# Mutations in an antibody Fv against CusF

The Fv covers two neighbouring patches of CusF, a cation efflux system protein from Enterobacteriaceae: a strand bearing two methionines and an arginine, and a polar turn with glutamine and asparagine side chains.

Target sequence: MNSLSKIALFTLLSGAVFAAQAADPHAGMAMHEQPAAAQAQSISGKGVIKAIDMDNKKITIAHEAIPAVNWPPMTMRFTITPQTQLNNVKDGDSVDFTFVQQGNLSLLQDIRAQ

Starting Fv: VH: QVQLQESGPGLVKPSETLSLTCTVSGFSISSYDNHWVRQAPGKGLEWLGVIYYDGNTVYNTPFTSRLTISVDTSKNQFSLKLSSVTAADTAVYYCARSQYIPIDHWGQGTLVTVSS VL: EIVLTQSPDFQSVTPKEKVTITCRASQSVDQMLHWYQQKPDQSPKLLIKHAKVLQSGIPSRFSGSGSGTDFTLTINSLEAEDAATYYCQQTDGEKDTFGQGTKLEIK

Predicted starting complex, target first:
Amino acid sequence: MNSLSKIALFTLLSGAVFAAQAADPHAGMAMHEQPAAAQAQSISGKGVIKAIDMDNKKITIAHEAIPAVNWPPMTMRFTITPQTQLNNVKDGDSVDFTFVQQGNLSLLQDIRAQ
Amino acid sequence: QVQLQESGPGLVKPSETLSLTCTVSGFSISSYDNHWVRQAPGKGLEWLGVIYYDGNTVYNTPFTSRLTISVDTSKNQFSLKLSSVTAADTAVYYCARSQYIPIDHWGQGTLVTVSS
Amino acid sequence: EIVLTQSPDFQSVTPKEKVTITCRASQSVDQMLHWYQQKPDQSPKLLIKHAKVLQSGIPSRFSGSGSGTDFTLTINSLEAEDAATYYCQQTDGEKDTFGQGTKLEIK
């Protein structure tokens, strides 16, 4: 479970749960002590809200490039969790937001109008 | 230049484990999500699973009990092991990468035949 | 599981014609739908990402449209080199899935 990179680059960590590595995730996984398990780092973005879908817990954002993850400008769905701070945003708002990656999911931490 | 190249045995006997390695160059596997996809002869693409940049894996449902994807960052390689193979596992196996989404680079593919 | 159903499975087409291929998702995937081209004996190649964004190096005769559950790949003036199998892929769910493919042949 532990992949401790000495690189100041935090590529990471995890979590939890539960991928198997060749070394047997198992083996290490039991999981990670490390470190200091690499945790997903908070990523900042800017964009315009195109849709809010509370039934599916998604916000669609046409975002500017996000250099920290090498994403170009594009329109993506971000996931609302019980911990997400929504700050009364609405469709059409220009926003600043933060998120973490969990697999394919981009989990919103905070989103607020600019 | 981004490149991915599959390697491993082209012939595997039924009930044995299929083992493939993908060697990458032009990028660090620890900075991308790395996939295995297969294609049976004359059939469509079948996503097998992914190992994310952080070491977490997700496997397609039919494969959860037989598939292991792992990484060796020191060699810039990731690998696939598929246990208990049958003739239905005969396919071209591709390794591929994505950065968040979608898959933007594919290996050339390697045919693996499962036969006595 | 998110199932992607392409239509048609096969189409025989004449050069210069406009060709459309559809992909329908079993639930909304918003814009997390991508298109790949696979020529005979080759690896797949990304054509269109996020429903409508043309990948670098892909000819402008290719375009994509749609959001949610219904998506279309369009080839506005078919060329002989476009004879291939086309796949949609979704990445909105935890597990990726591909459509079953649409094979285009030249008449």

Residues are numbered sequentially along each chain, without an antibody numbering scheme. At the start, light-chain His50, Met32 and Asp30 rest against target Met74, Met76 and Arg77 respectively, and light-chain Asp92 forms a salt bridge with that arginine. Light-chain Gly93 and Asp96 hydrogen-bond to target Asn104, while heavy-chain Tyr52 and Tyr100 meet target Gly103 and Gln101.

All structures and binding changes here are computed predictions for each variant, not measurements. Each variant is compared with the parent sequence, the best design up to that point.

## Heavy-chain Gln54, light-chain Tyr32 and His91

Glutamine in place of heavy-chain Asp54, with tyrosine and histidine in place of light-chain Met32 and Thr91, is predicted to impair binding. No reliable pose emerges. The rings may crowd target Met76 and Asn104, which the old light-chain residues touch.

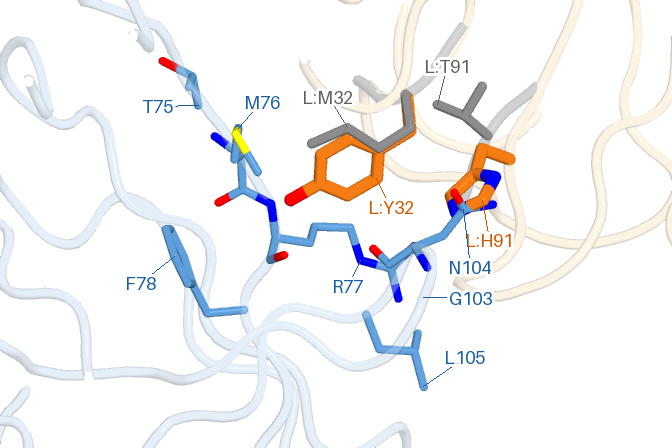
Light-chain Tyr32 and His91 on the parent pose near target Met76 and Asn104, with old side chains gray, new ones orange and target residues blue. Only one of the repeated predictions is pictured each time, with dashes for its possible hydrogen bonds; the text goes by what most predictions agree on, which may be fewer bonds.

## Light-chain Leu31 and Gln91

With leucine in place of light-chain Gln31 and glutamine in place of Thr91, the variant comes out behind in the prediction. The original residues only graze target Thr75 and Asn104, and the new pose is too uncertain to explain the loss.

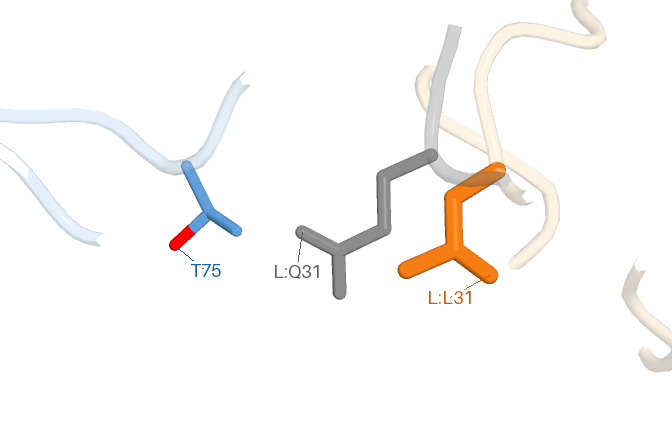
Leucine in place of light-chain Gln31, beside target Thr75.

## Heavy-chain Leu34, light-chain Glu30 and Val95

Leucine in place of heavy-chain Asn34, with glutamate and valine in place of light-chain Asp30 and Lys95, is predicted to boost binding greatly. Where Asp30 only leans on target Arg77, Glu30 forms a salt bridge with it and also lies along target Thr75 and Met76. The Fv shifts, bringing heavy-chain Tyr52 against target Gln102.

Glutamate's extra methylene plausibly lets it cover more of the strand. The other two positions make no stable target contact but could contribute indirectly. All three mutations enter the parent sequence.

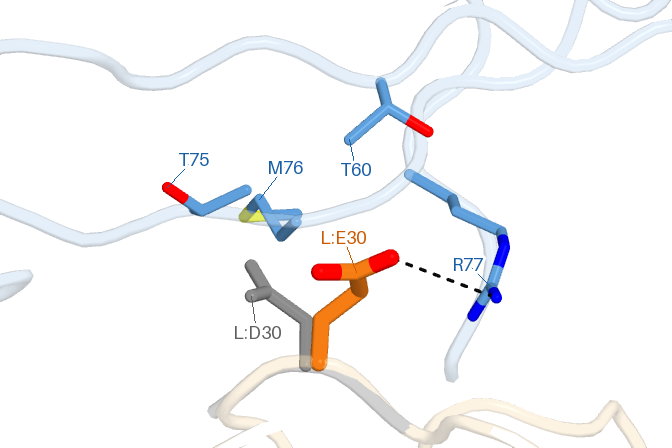
Light-chain Glu30 near target Thr75, Met76 and Arg77, with the old binder overlaid on the new pose.

## Heavy-chain Ala30, light-chain Glu93

Alanine in place of heavy-chain Ser30 and glutamate in place of light-chain Gly93 are predicted to improve binding. The contacts do not show why: position 30 stays off the target, position 93 keeps its backbone hydrogen bond to target Asn104, and light-chain Thr91 loses its own. Both mutations are carried forward.

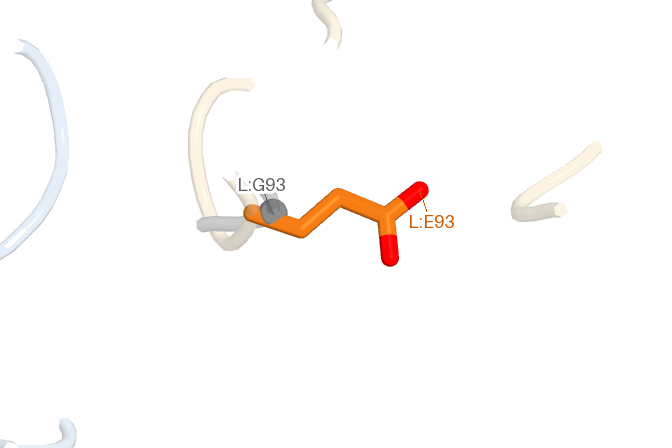
Glutamate in place of light-chain Gly93, with no target residue close enough to draw.

## Heavy-chain Gly33 and Glu100, light-chain Asp93

A variant with glycine and glutamate in place of heavy-chain Asp33 and Tyr100, plus aspartate in place of light-chain Glu93, is predicted to bind much more weakly. Tyr100 lies against target Val69, Trp71 and Gln101; in the shifted pose, Glu100 retains only the Val69 contact and a backbone hydrogen bond to Trp71. A charge probably suits this largely nonpolar patch poorly. Gly33 also gives up a faint contact with target Gly103, while Asp93 keeps its backbone bond.

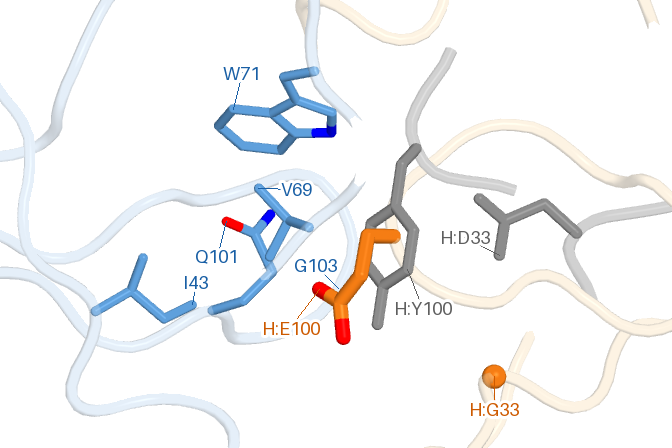
Heavy-chain Glu100 and Gly33 with target Val69, Trp71, Gln101 and Gly103.

## Light-chain Ile32 and Asn94

Isoleucine in place of light-chain Met32 and asparagine in place of Glu94 are predicted to diminish binding sharply. Position 32 still meets target Met74 and Met76, and position 94 target Leu105, but heavy-chain packing against target Phe10, Trp71 and Asn104 disappears. Isoleucine's branch near the backbone may fit poorly, though its effect is not isolated.

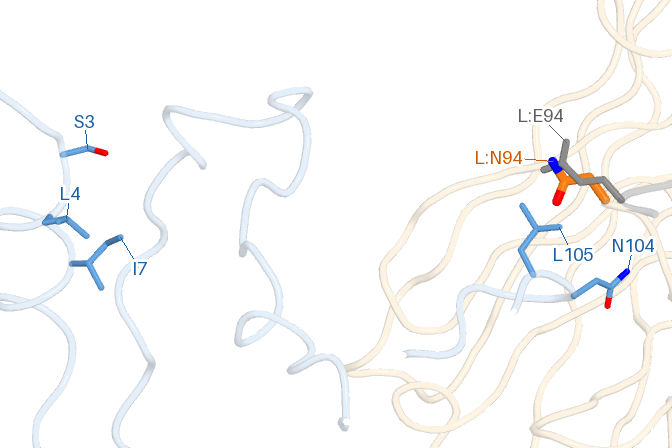
Asparagine in place of light-chain Glu94, near target Asn104 and Leu105.

## Heavy-chain Ile58, light-chain Leu32

Isoleucine in place of heavy-chain Val58 and leucine in place of light-chain Met32 leave predicted binding about level. Position 58 remains away from the target. Leu32 preserves the contacts with target Met74 and Met76, suggesting that it offers a similar nonpolar surface. The parent sequence stays.

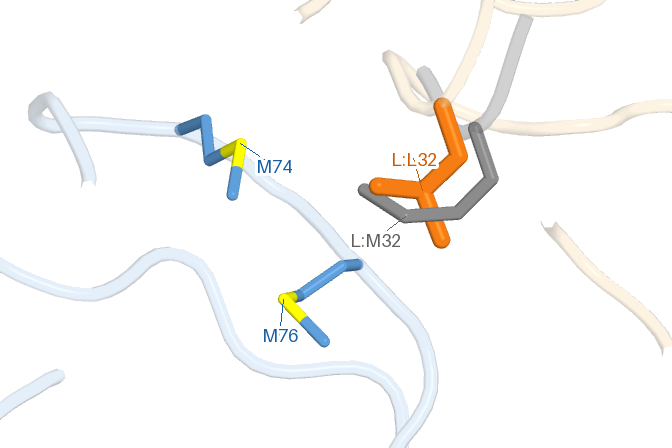
Leucine in place of light-chain Met32, beside target Met74 and Met76.

## Heavy-chain Leu57 and Phe100, light-chain Asn28

Leucine and phenylalanine in place of heavy-chain Thr57 and Tyr100, with asparagine in place of light-chain Ser28, come out about even in the prediction and are not kept. As the pose moves, Phe100 trades packing against target Trp71 for Ile43 but holds its other contacts, so the tyrosine hydroxyl seems dispensable. Asn28 retains the backbone bond to target Arg77, and Leu57 drops a marginal contact with target Lys6.

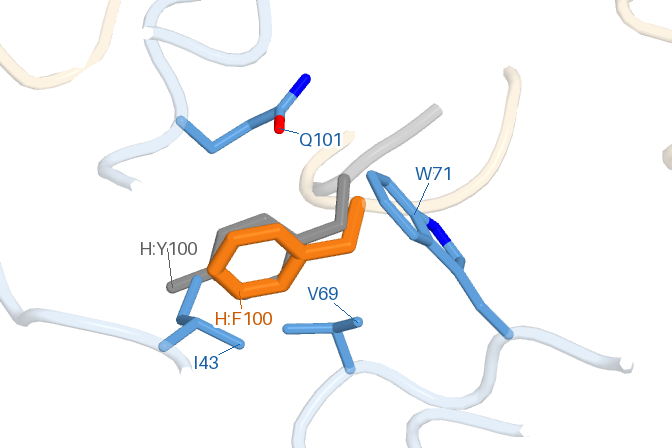
Heavy-chain Phe100 among target Ile43, Val69, Trp71 and Gln101, with the old binder overlaid.

## Heavy-chain Asn101, light-chain Gly30 and Asp93

Asparagine in place of heavy-chain Ile101, with glycine and aspartate in place of light-chain Glu30 and Glu93, is predicted to impair binding. Position 101 leaves target Asn104 to hydrogen-bond with Trp71, and Asp93 keeps its backbone bond. Gly30 loses the salt bridge and nearly all packing along the strand, while light-chain Ser28 releases target Arg77. Those losses may outweigh the new bond.

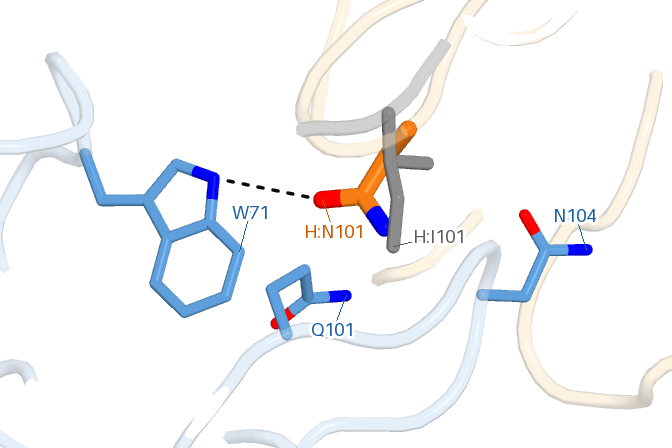
Heavy-chain Asn101 near target Trp71, Gln101 and Asn104, with the old binder overlaid.

## Heavy-chain Trp53, Arg100 and Val101

With tryptophan, arginine and valine in place of heavy-chain Tyr53, Tyr100 and Ile101, the variant comes out far behind in the prediction. Position 53 exchanges a hydrogen bond to the backbone of target Gln101 for one to Gln39. Arg100 reaches the backbone of target Ala38 but stops packing against Trp71, and Val101 still meets target Asn104. New polar contacts may be poor compensation for the ring at 100.

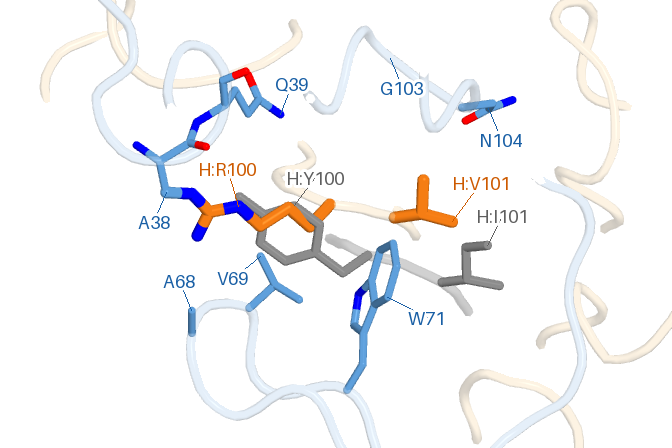
Heavy-chain Arg100 and Val101 with target Ala38, Val69, Trp71 and Asn104.

## Light-chain Pro94 and Thr96

Proline in place of light-chain Glu94 and threonine in place of Asp96 make little difference to predicted binding and are not retained. Pro94 stays against target Leu105, while Thr96 loses the hydrogen bond to target Asn104. Heavy-chain packing against target Phe10, Trp71 and Asn104 also goes, so those losses alone cannot explain the Ile32 variant's result.

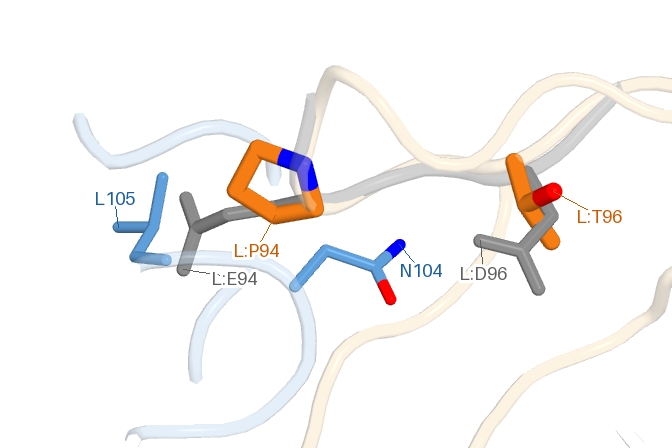
Light-chain Pro94 and Thr96 by target Asn104 and Leu105, with the old binder overlaid.

## Light-chain Phe30 and Asp94

Given phenylalanine in place of light-chain Glu30 and aspartate in place of Glu94, the Fv is predicted to bind about as tightly as before. Phe30 cannot form the salt bridge, but covers target Thr75 through Arg77 and adds Thr60, suggesting that packing can substitute for charge here. Asp94 slips off target Leu105. The parent sequence is unchanged.

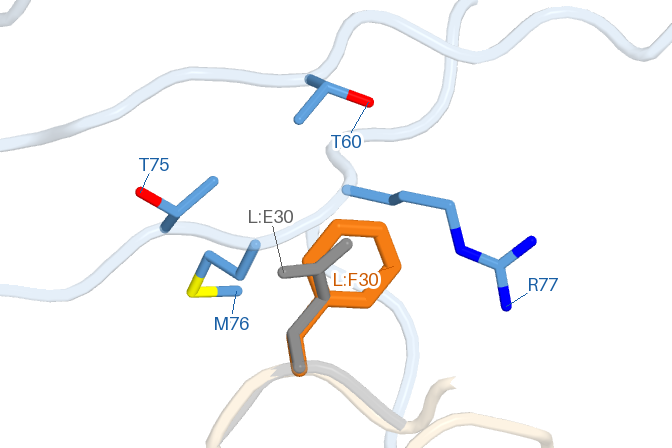
Light-chain Phe30 with target Thr60, Thr75, Met76 and Arg77, the old binder overlaid.

## Heavy-chain Gly101, light-chain Gly93

Glycine in place of both heavy-chain Ile101 and light-chain Glu93 is predicted to diminish binding. Position 101 loses its hold on target Asn104, and heavy-chain residues 52 to 54 shed contacts as the Fv moves. Gly93 keeps the backbone bond to target Asn104 and light-chain Thr91 regains its own. Lost packing or more flexible loops could be responsible.

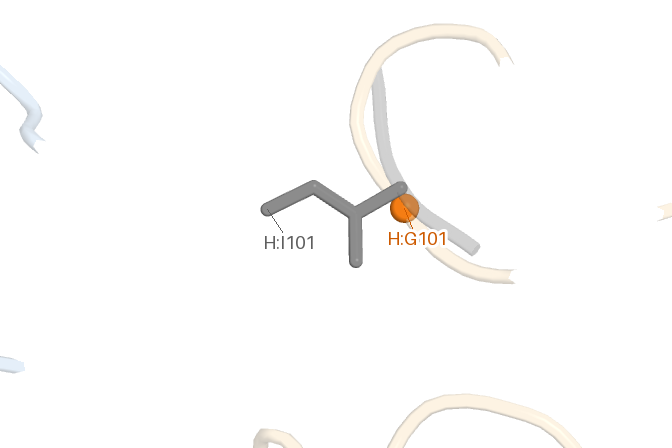
Heavy-chain Gly101 with the old binder overlaid and no target residue near enough to draw.

## Heavy-chain His53, light-chain Asp28

Histidine in place of heavy-chain Tyr53 and aspartate in place of light-chain Ser28 roughly tie with the parent sequence in the prediction. His53 loses the packing against target Ala38 and the bond to target Gln101, while Asp28 adds a salt bridge to target Arg77. The effects may cancel, or both may be small. Neither mutation is kept.

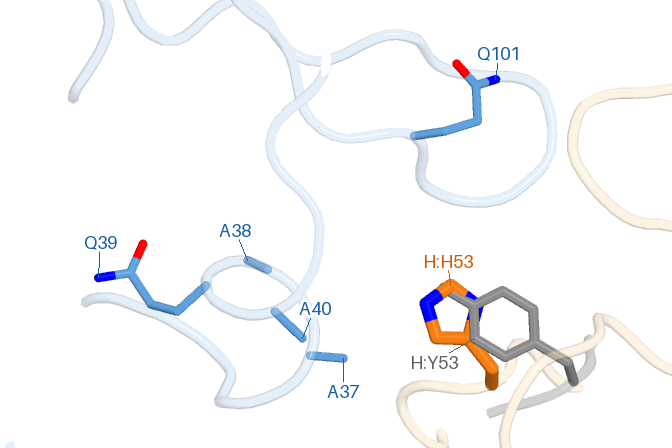
Histidine in place of heavy-chain Tyr53, near target Ala37, Ala38 and Gln101.

## Light-chain Glu31 and Lys92

Glutamate in place of light-chain Gln31 and lysine in place of Asp92 are predicted to impair binding severely. In the parent sequence, Gln31 touches target Met74 and bonds to the backbone of Thr75, while Asp92 pairs with target Arg77. Repulsion between lysine and that arginine is a plausible cause, but the variant has no dependable pose to confirm it.

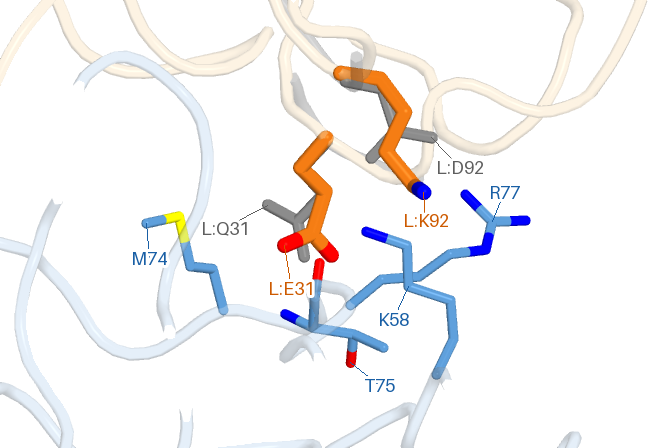
Light-chain Glu31 and Lys92 on the parent pose, near target Lys58, Met74, Thr75 and Arg77.

## Heavy-chain Gln101, light-chain Thr92

With glutamine in place of heavy-chain Ile101 and threonine in place of light-chain Asp92, predicted binding holds about steady, and the parent sequence stands. Gln101 leaves target Asn104 for hydrogen bonds to the backbone of target Val69 and Asn70. Thr92 replaces the salt bridge to target Arg77 with a hydrogen bond, so a neutral partner appears adequate in this combination.

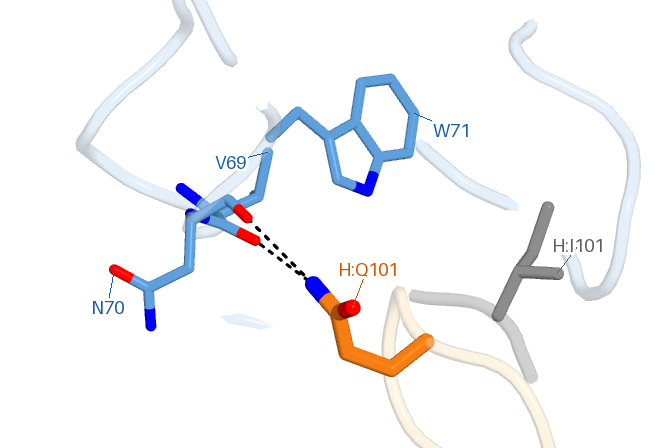
Heavy-chain Gln101 by target Val69, Asn70 and Trp71, with the old binder overlaid.

## Heavy-chain Asn53 and Asp100

Asparagine in place of heavy-chain Tyr53 and aspartate in place of Tyr100 put the variant far behind in the prediction. Asn53 makes no lasting contact, and Asp100 merely brushes target Val69, Trp71 and Gln101, without the backbone bond. These short polar side chains probably cannot fill the space the rings occupy.

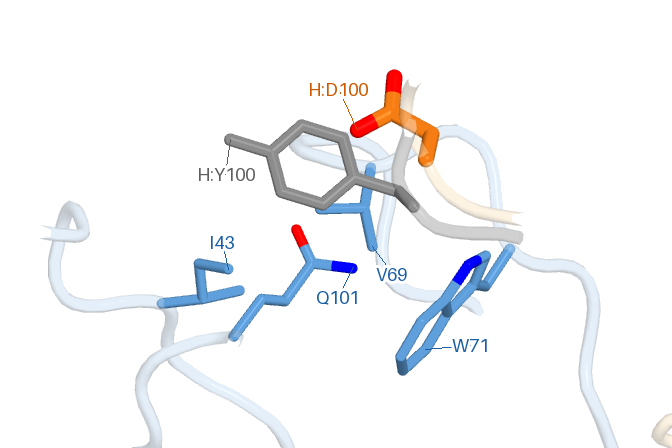
Aspartate in place of heavy-chain Tyr100, with target Ile43, Val69, Trp71 and Gln101.

## What CusF wants from a binder

The best design is the fourth variant, which carries heavy-chain Ala30 and Leu34 with light-chain Glu30, Glu93 and Val95. It is predicted to bind far more tightly than the start, with a confidently modelled interface.

Final Fv: VH: QVQLQESGPGLVKPSETLSLTCTVSGFSIASYDLHWVRQAPGKGLEWLGVIYYDGNTVYNTPFTSRLTISVDTSKNQFSLKLSSVTAADTAVYYCARSQYIPIDHWGQGTLVTVSS VL: EIVLTQSPDFQSVTPKEKVTITCRASQSVEQMLHWYQQKPDQSPKLLIKHAKVLQSGIPSRFSGSGSGTDFTLTINSLEAEDAATYYCQQTDEEVDTFGQGTKLEIK

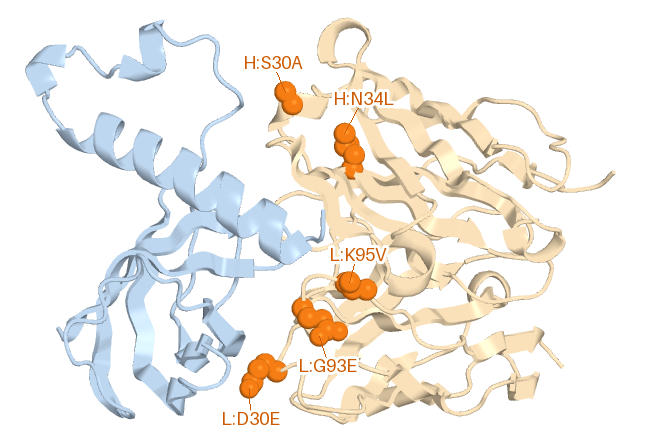
The final complex, with the target pale blue, the binder pale orange and side chains that differ from the start as orange spheres.

Because the mutations come in groups, preferences at single positions are inferences. Along target Met74 to Arg77, the predictions favor a side chain at light-chain 30 large enough to cover the strand, such as glutamate or phenylalanine, with methionine or leucine at light-chain 32. Target Arg77 is best offered an acid or another hydrogen-bond acceptor at light-chain 92.

Over target Val69 and Gln101, they favor tyrosine or phenylalanine at heavy-chain 100; every variant with a charge there falls far behind. Around target Asn104, they support keeping light-chain Thr91 and Glu93, while light-chain 94 and 96 allow some variety and heavy-chain 101 accepts isoleucine or glutamine.

The predictions argue against a positive charge at light-chain 92, isoleucine or tyrosine at light-chain 32, replacing light-chain Gln31, and trimming light-chain 30 or heavy-chain 101 to glycine.